Client: The target is a DinB family protein from the Bacteroidota/Chlorobiota group: MTLQHYLEYFDEAMRRTTPLLKSVPPDKTDWKPTDTSFTIGQQMAHMVGAIEVYAHGIARGEWGFDSLRQRFLMNRRTPSITKEDALAKLAEFSALFRAQLQALSEEEFDRGEIFMPQLNGRVPRWRSALFFLEHHHLHKGELFMSLKVLGERVNSLTLYSPQ

The starting minibinder is: MSKFEEIFVQFLEDARKVLENGGTAVDLFDVIEKFVNAQEEALAESDDEDDEELKDKIVNAAFAVLEKIFKDKGFPLFTFQ

The two are predicted to dock like this:
């Protein structure tokens, strides 16, 4: 997979996230499906915040945490944000992600390694970039299901229609 | 023994039981989450300014124990999802 093809897919994936976020009812961002789950606002914050975290991690190997305690606190302190904040952060962090990765050469993307705490090992950047998309789509699915539990009218058109 | 130290002793027992029963990294995270919650509750009820520093040292010690267990078991460092 080339960096150019990856970024084309990344752009499409981010565009398809927008309608899902717009489907969030503004009065339900503090609702959560279980006592141990993120609220919808926290799910949004985690999903869009991961774009920034992975941009720095993939490009520079800088993940913003270096211990289990820091990772634990990062999760525990995840804010419950509004959909307006989530949409603004999606746009901002997607632009950052594209800019950070676009500065890499194809060789750096294909063979350049970084340490990835999520896999506890060194991996080539393309592999971490694929893991980001896996993470993003996982959380889209979780948000989608939460909206269905709430009775919102979401379906395949919500997930796959372009903005 | 302070309340913070009592909670730490309970954490050590809980972690030991998980390890003896073949528990997972998820089980150990439940143990550390319970421990952190209890430490925060104990601090919220405290009138002693020195207790925040004591709690911080004890929490650091608990995470040091947890990190050693993860290293010794070969558990992957996990993401916060």
């Amino acid at each position: 997979m080339t960096l150019q093809h990856y970024l084309e897919y990344f752009d499409e994936a981010m565009r398809r996230t927008t309608p899902l976020l717009k489907s969030v009812p503004p009065d339900k961002t503090d609702w959560k499906p279980t006592d141990t789950s993120f609220t919808i606002g926290q799910q949004m914050a985690h999903m869009v915040g991961a774009i920034e975290v992975y941009a720095h991690g993939i490009a520079r190997g800088e993940w913003g945490f270096d211990s289990l305690r820091q990772r634990f606190l990062m999760n525990r302190r995840t804010p419950s944000i509004t959909k307006e904040d989530a949409l603004a952060k999606l746009a901002e962090f997607s632009a950052l992600f594209r800019a950070q990765l676009q500065a890499l050469s194809e060789e750096e993307f294909d063979r350049g390694e970084i340490f990835m705490p999520q896999l506890n090992g060194r991996v080539p950047r393309w592999r971490s970039a694929l893991f980001f998309l896996e993470h993003h789509h996982l959380h889209k699915g979780e948000l989608f299901m939460s909206l269905k539990v709430l009775g919102e009218r979401v379906n395949s058109l919500t997930l796959y229609s372009p903005q | 023994m302070s309340k913070f130290e009592e909670i730490f002793v309970q954490f050590l027992e809980d972690a030991r039981k998980v390890l003896e029963n073949g528990g997972t990294a998820v089980d150990l995270f439940d143990v550390i989450e319970k421990f952190v919650n209890a430490q925060e509750e104990a601090l919220a009820e405290s009138d002693d300014e020195d207790d925040e520093e004591l709690k911080d040292k004890i929490v650091n010690a608990a995470f040091a124990v947890l990190e050693k267990i993860f290293k010794d078991k070969g558990f992957p460092l996990f993401t916060f999802q």

Consultant: All structures and binding outcomes discussed here come from computation, not measurement.

Client: What does E33Q, in the binder's second helix, do?

Consultant: It leaves predicted binding about the same. Glu33 only grazes the target's Phe72 and Arg76, as does Gln33, so the charge seems to matter little here. The parent sequence stays.

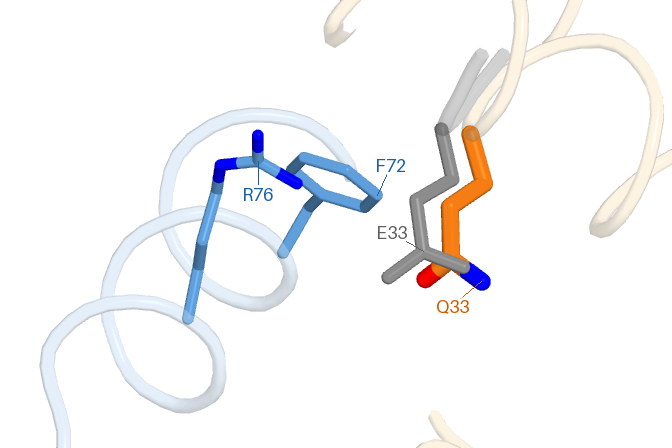
E33Q beside the target's Phe72 and Arg76, with the old side chain gray, the new one orange and target residues blue. Throughout, dashed lines are the polar contacts of just the one model drawn; the text counts only contacts that most of the models share.

Client: And F75L, in the binder's tail loop?

Consultant: This variant ranks level with the parent sequence and is not kept. Either side chain just brushes the target's Asn120. Contacts from binder Phe29 and Leu77 drop away at no evident cost.

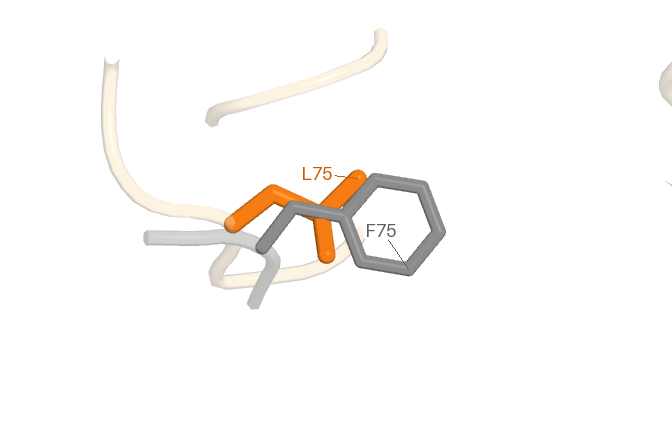
F75L, with no target residue close enough to draw.

Client: What about E40W, in the second helix?

Consultant: It is predicted to impair binding, so Glu40 stays. That glutamate forms a salt bridge with the target's Arg76, which tryptophan cannot make. The lost charge pairing may be responsible, but the variant's pose is too uncertain to tell.

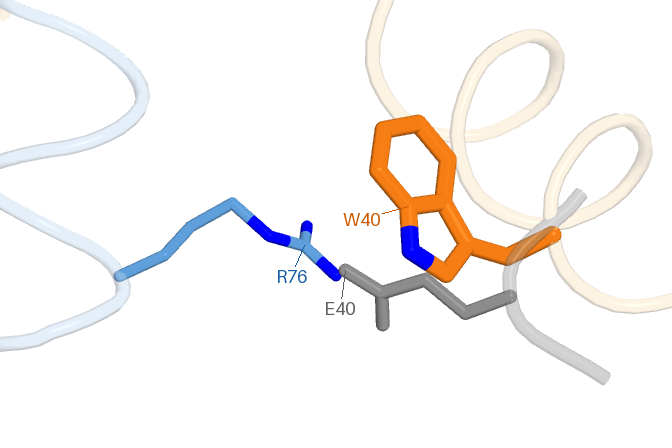
E40W with the target's Arg76.

Client: How does F70M, in the third helix, fare?

Consultant: It ranks better and becomes the parent sequence. Phe70 rests against the target's Leu68, whereas Met70 only skims Leu68 and Asn120. A flexible side chain may fit more easily, but the contacts don't explain the gain.

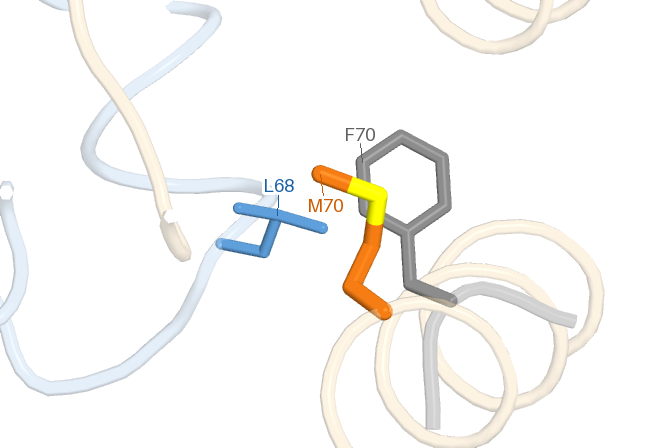
F70M with the target's Leu68.

Client: What happens with G74P, in the loop?

Consultant: The variant ranks far worse and is dropped. Gly74 hardly meets the target's Asn120, and the proline version cannot be placed reliably. Glycine allows backbone angles that proline forbids, so the loop may need that freedom.

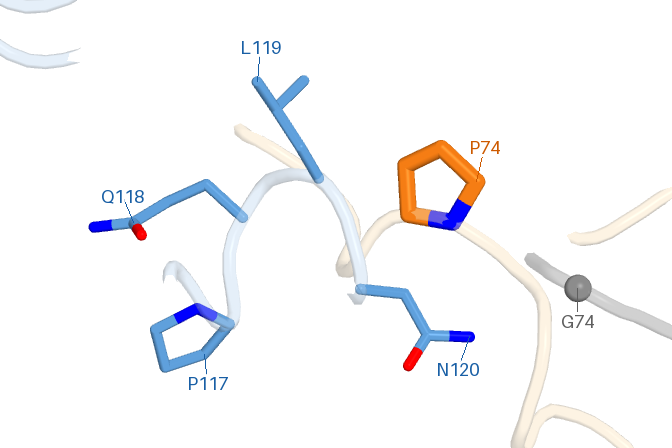
G74P laid onto the earlier design's pose, with the target's Pro117, Gln118, Leu119 and Asn120.

Client: And V36Y, in the second helix?

Consultant: This substitution is predicted to improve binding and is carried forward. Val36 lies against the target's Phe72 and Arg76; Tyr36 keeps both and reaches Leu73, probably covering more of that hydrophobic patch. Binder Phe78 also picks up the target's Phe65.

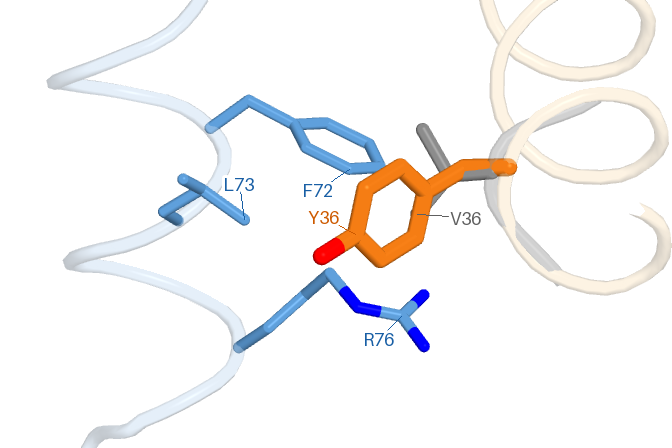
V36Y with the target's Phe72, Leu73 and Arg76.

Client: What does F75G do in the loop?

Consultant: It ranks worse, so Phe75 remains. In this parent sequence, Phe75's backbone hydrogen-bonds to the target's Asn120. Gly75 makes no lasting contact, and binder Leu77 and Phe78 lose contacts too. Since leucine is tolerated, a bulky residue may steady the loop where glycine loosens it.

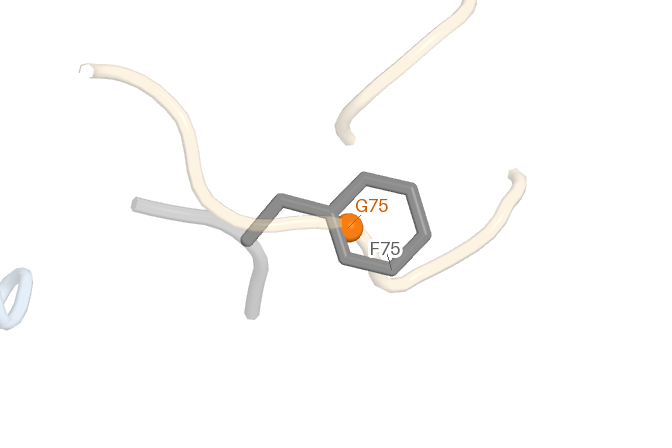
F75G, with no target residue near enough to show.

Client: What about F80M, near the tail's end?

Consultant: Predicted binding hardly changes, and Phe80 is retained. It sits against the target's His135, while Met80 just grazes His46. New backbone hydrogen bonds, from binder Asp56 to target Arg69 and binder Leu77 to target Arg71, may compensate.

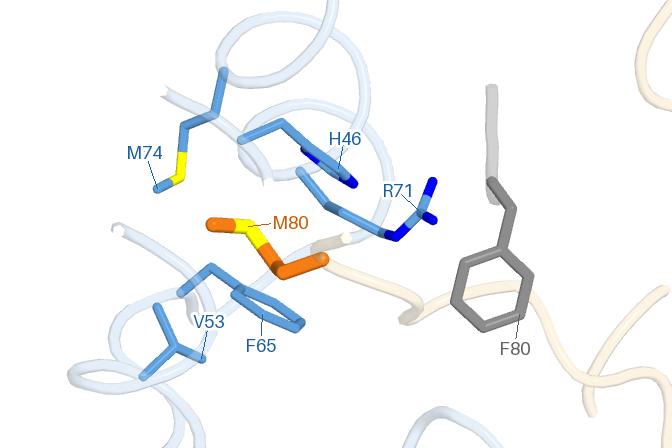
F80M, with the old binder laid onto the new pose, and the target's His46, Val53, Phe65, Arg71 and Met74.

Client: How does N37E, in the second helix, rank?

Consultant: Worse than the parent sequence, which stands. Asn37's hydrogen bond to the target's Arg76 becomes a salt bridge, so the contacts offer no clear explanation. Perhaps another acid near binder Glu33 and Glu40 crowds too much negative charge together.

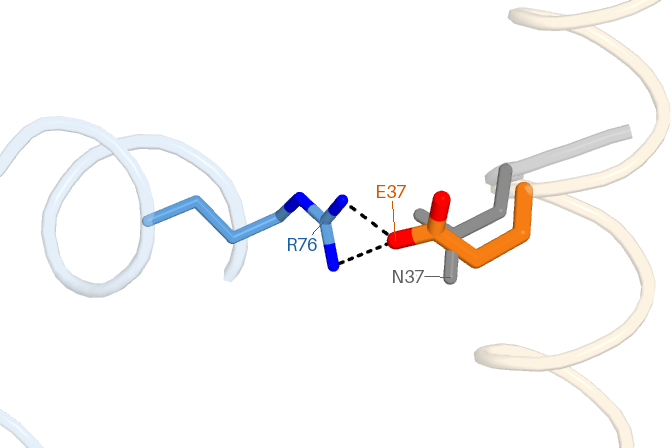
N37E with the target's Arg76.

Client: And T79W, in the tail?

Consultant: It is predicted to improve binding and joins the parent sequence. Thr79 scarcely reaches the target's Arg71 and Asn75. Trp79 lies against Leu68 and Phe72, and its backbone hydrogen-bonds to Arg71. Binder Phe80 also gains the target's Phe38, Leu138 and His139. The large ring plausibly anchors the tail on a hydrophobic surface.

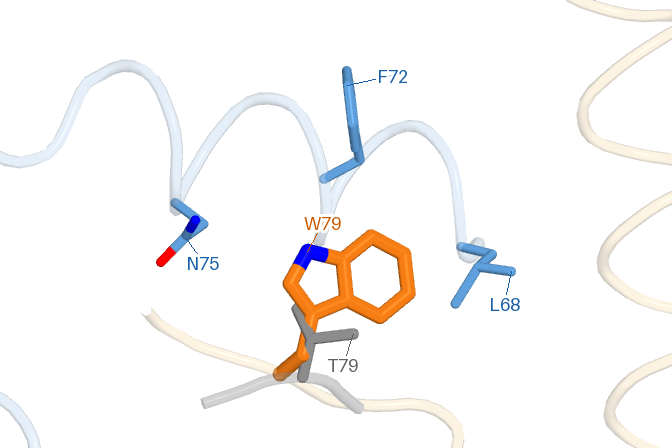
T79W with the target's Leu68, Phe72 and Asn75.

Client: What if that position then takes W79F?

Consultant: The ranking is essentially unchanged, and Trp79 stays. Phe79 preserves the packing against the target's Leu68 and Phe72 and the backbone bond to Arg71, suggesting that either aromatic ring suffices.

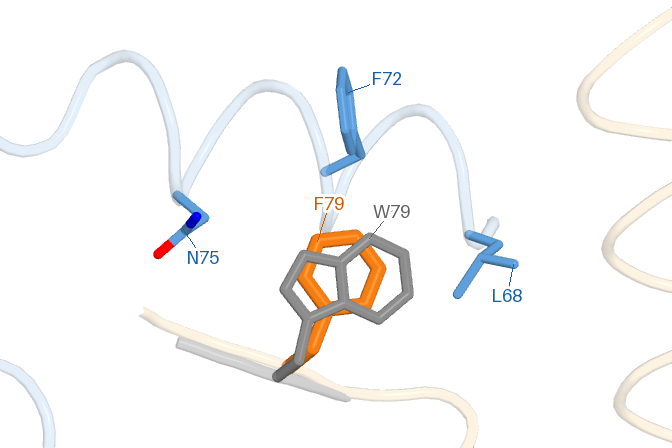
W79F with the target's Leu68, Phe72 and Asn75.

Client: What does F63Y, in the third helix, do?

Consultant: It is predicted to impair binding severely and is discarded. Phe63 nestles among the target's Leu68, Arg69 and Phe72. Tyr63 keeps these and adds Leu73, and new contacts appear elsewhere, but binder Tyr36 loses Phe72, and binder Trp79 loses Leu68 and its bond to Arg71. The hydroxyl may be costly to bury, or may displace its neighbors.

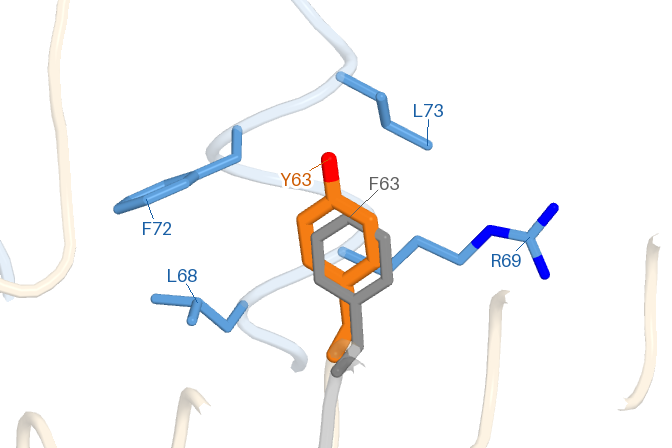
F63Y with the target's Leu68, Arg69, Phe72 and Leu73.

Client: How about E67D+Q81N, in the third helix and at the tail's tip?

Consultant: Together they leave predicted binding about where it is, and neither is adopted. The shorter Asp67 still touches the target's Leu68 but loses Glu67's hydrogen bond to its backbone. Asn81 keeps Gln81's contact with the target's Phe38 and adds hydrogen bonds to Asn75. The effects may cancel, or both may be small.

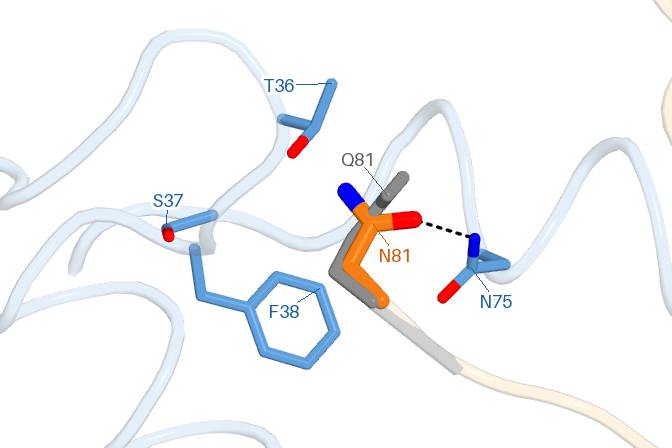
Q81N with the target's Thr36, Ser37, Phe38 and Asn75.

Client: And F29M+F78W, in the second helix and the tail?

Consultant: This variant ranks better and becomes the parent sequence. Met29 gives up Phe29's contact with the target's Phe72, which binder Glu33 now touches. Trp78 keeps Phe78's partners, the target's Phe65, Arg71 and Gln118, and extends to Val53, Trp63, Met74 and Pro117. Binder Trp79 loses Phe72, and its backbone bond moves from Arg71 to Asn75. Fuller packing by Trp78 is a plausible cause, but neither substitution is tested alone.

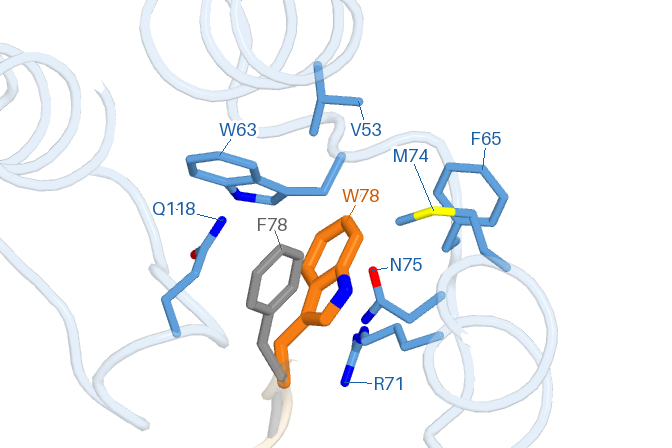
F78W with the target's Val53, Trp63, Phe65, Arg71, Met74, Asn75 and Gln118.

Client: What happens with L77H, in the tail?

Consultant: It ranks far worse, so Leu77 stays. Leucine packs against the target's Phe115, Pro117 and Asn120, while its backbone hydrogen-bonds to Arg71 and Pro117. His77 only brushes Arg71 and Pro117. The pose shifts, and binder Met70 and Phe75 lose their bonds to Asn120. A polar ring apparently suits this hydrophobic spot poorly.

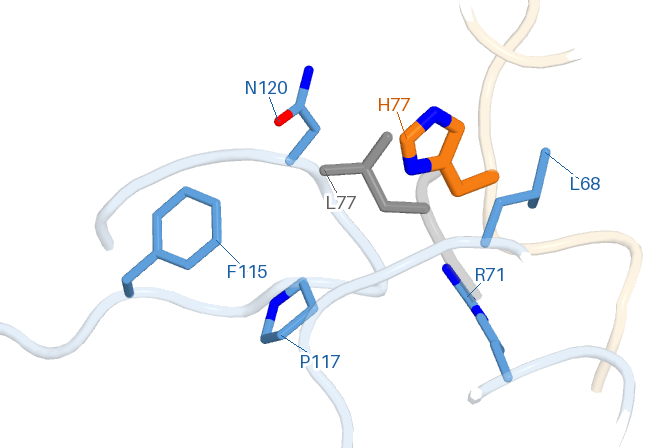
L77H with the target's Leu68, Arg71, Phe115, Pro117 and Asn120.

Client: And W78N+Q81E, both in the tail?

Consultant: The pair is predicted to impair binding greatly and is not kept. Asn78 gains a hydrogen bond to the target's Arg71 but loses Trp78's reach to Val53, Trp63 and Met74. Position 81 touches the target only lightly either way, and binder Glu33 loses its salt bridge to Arg76. Lost hydrophobic packing seems the likelier cause, though the substitutions' effects cannot be separated.

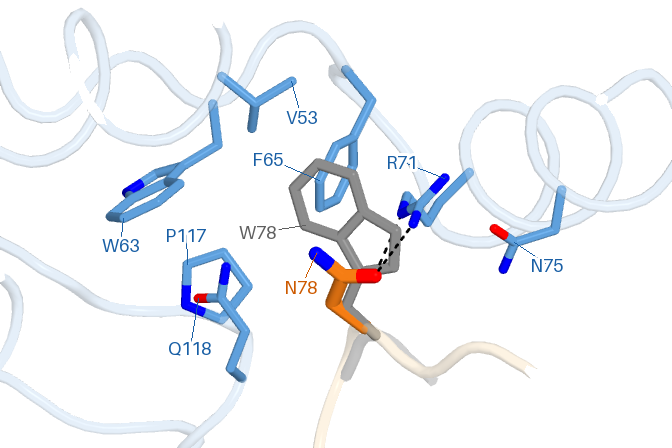
W78N with the target's Val53, Trp63, Phe65, Arg71, Asn75, Pro117 and Gln118.

Client: Which design comes out best overall?

Consultant: The one carrying F29M+V36Y+F70M+F78W+T79W, which ranks far better than the start and has a confidently predicted interface: MSKFEEIFVQFLEDARKVLENGGTAVDLMDVIEKFYNAQEEALAESDDEDDEELKDKIVNAAFAVLEKIMKDKGFPLWWFQ

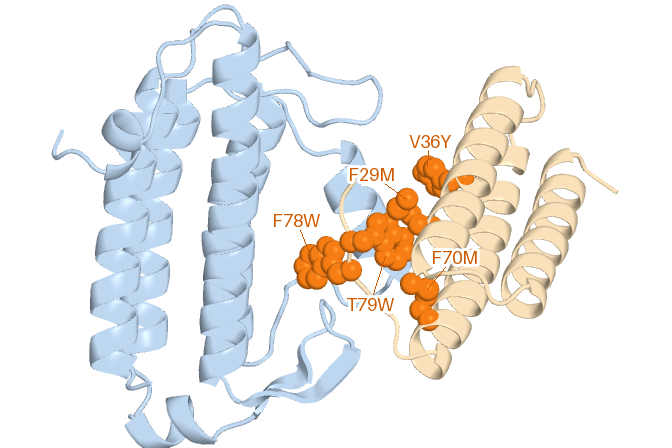
The final complex, with the target pale blue, the binder pale orange and side chains that differ from the start as orange spheres.

Client: So what does this target want from a binder?

Consultant: The predictions favor aromatic coverage of the target's Leu68, Phe72 and Leu73, supplied by binder Phe63, Tyr36 and tryptophan or phenylalanine at 79. Polar partners flank that patch: binder Asp56 and Asn60 for the target's Arg69, and binder Glu33 and neutral Asn37 for Arg76.

In the tail, they favor Leu77 against the target's Phe115 and Pro117, and probably Trp78 reaching Val53, Trp63 and Met74. Methionine is preferred to phenylalanine at binder position 70, while 75 and 80 each accept another sizable hydrophobic residue.

They disfavor tyrosine at 63, proline at 74, glycine at 75, histidine at 77, glutamate at 37, tryptophan at 40 and probably a small polar residue at 78. An added hydrogen bond or salt bridge does not by itself guarantee better predicted binding.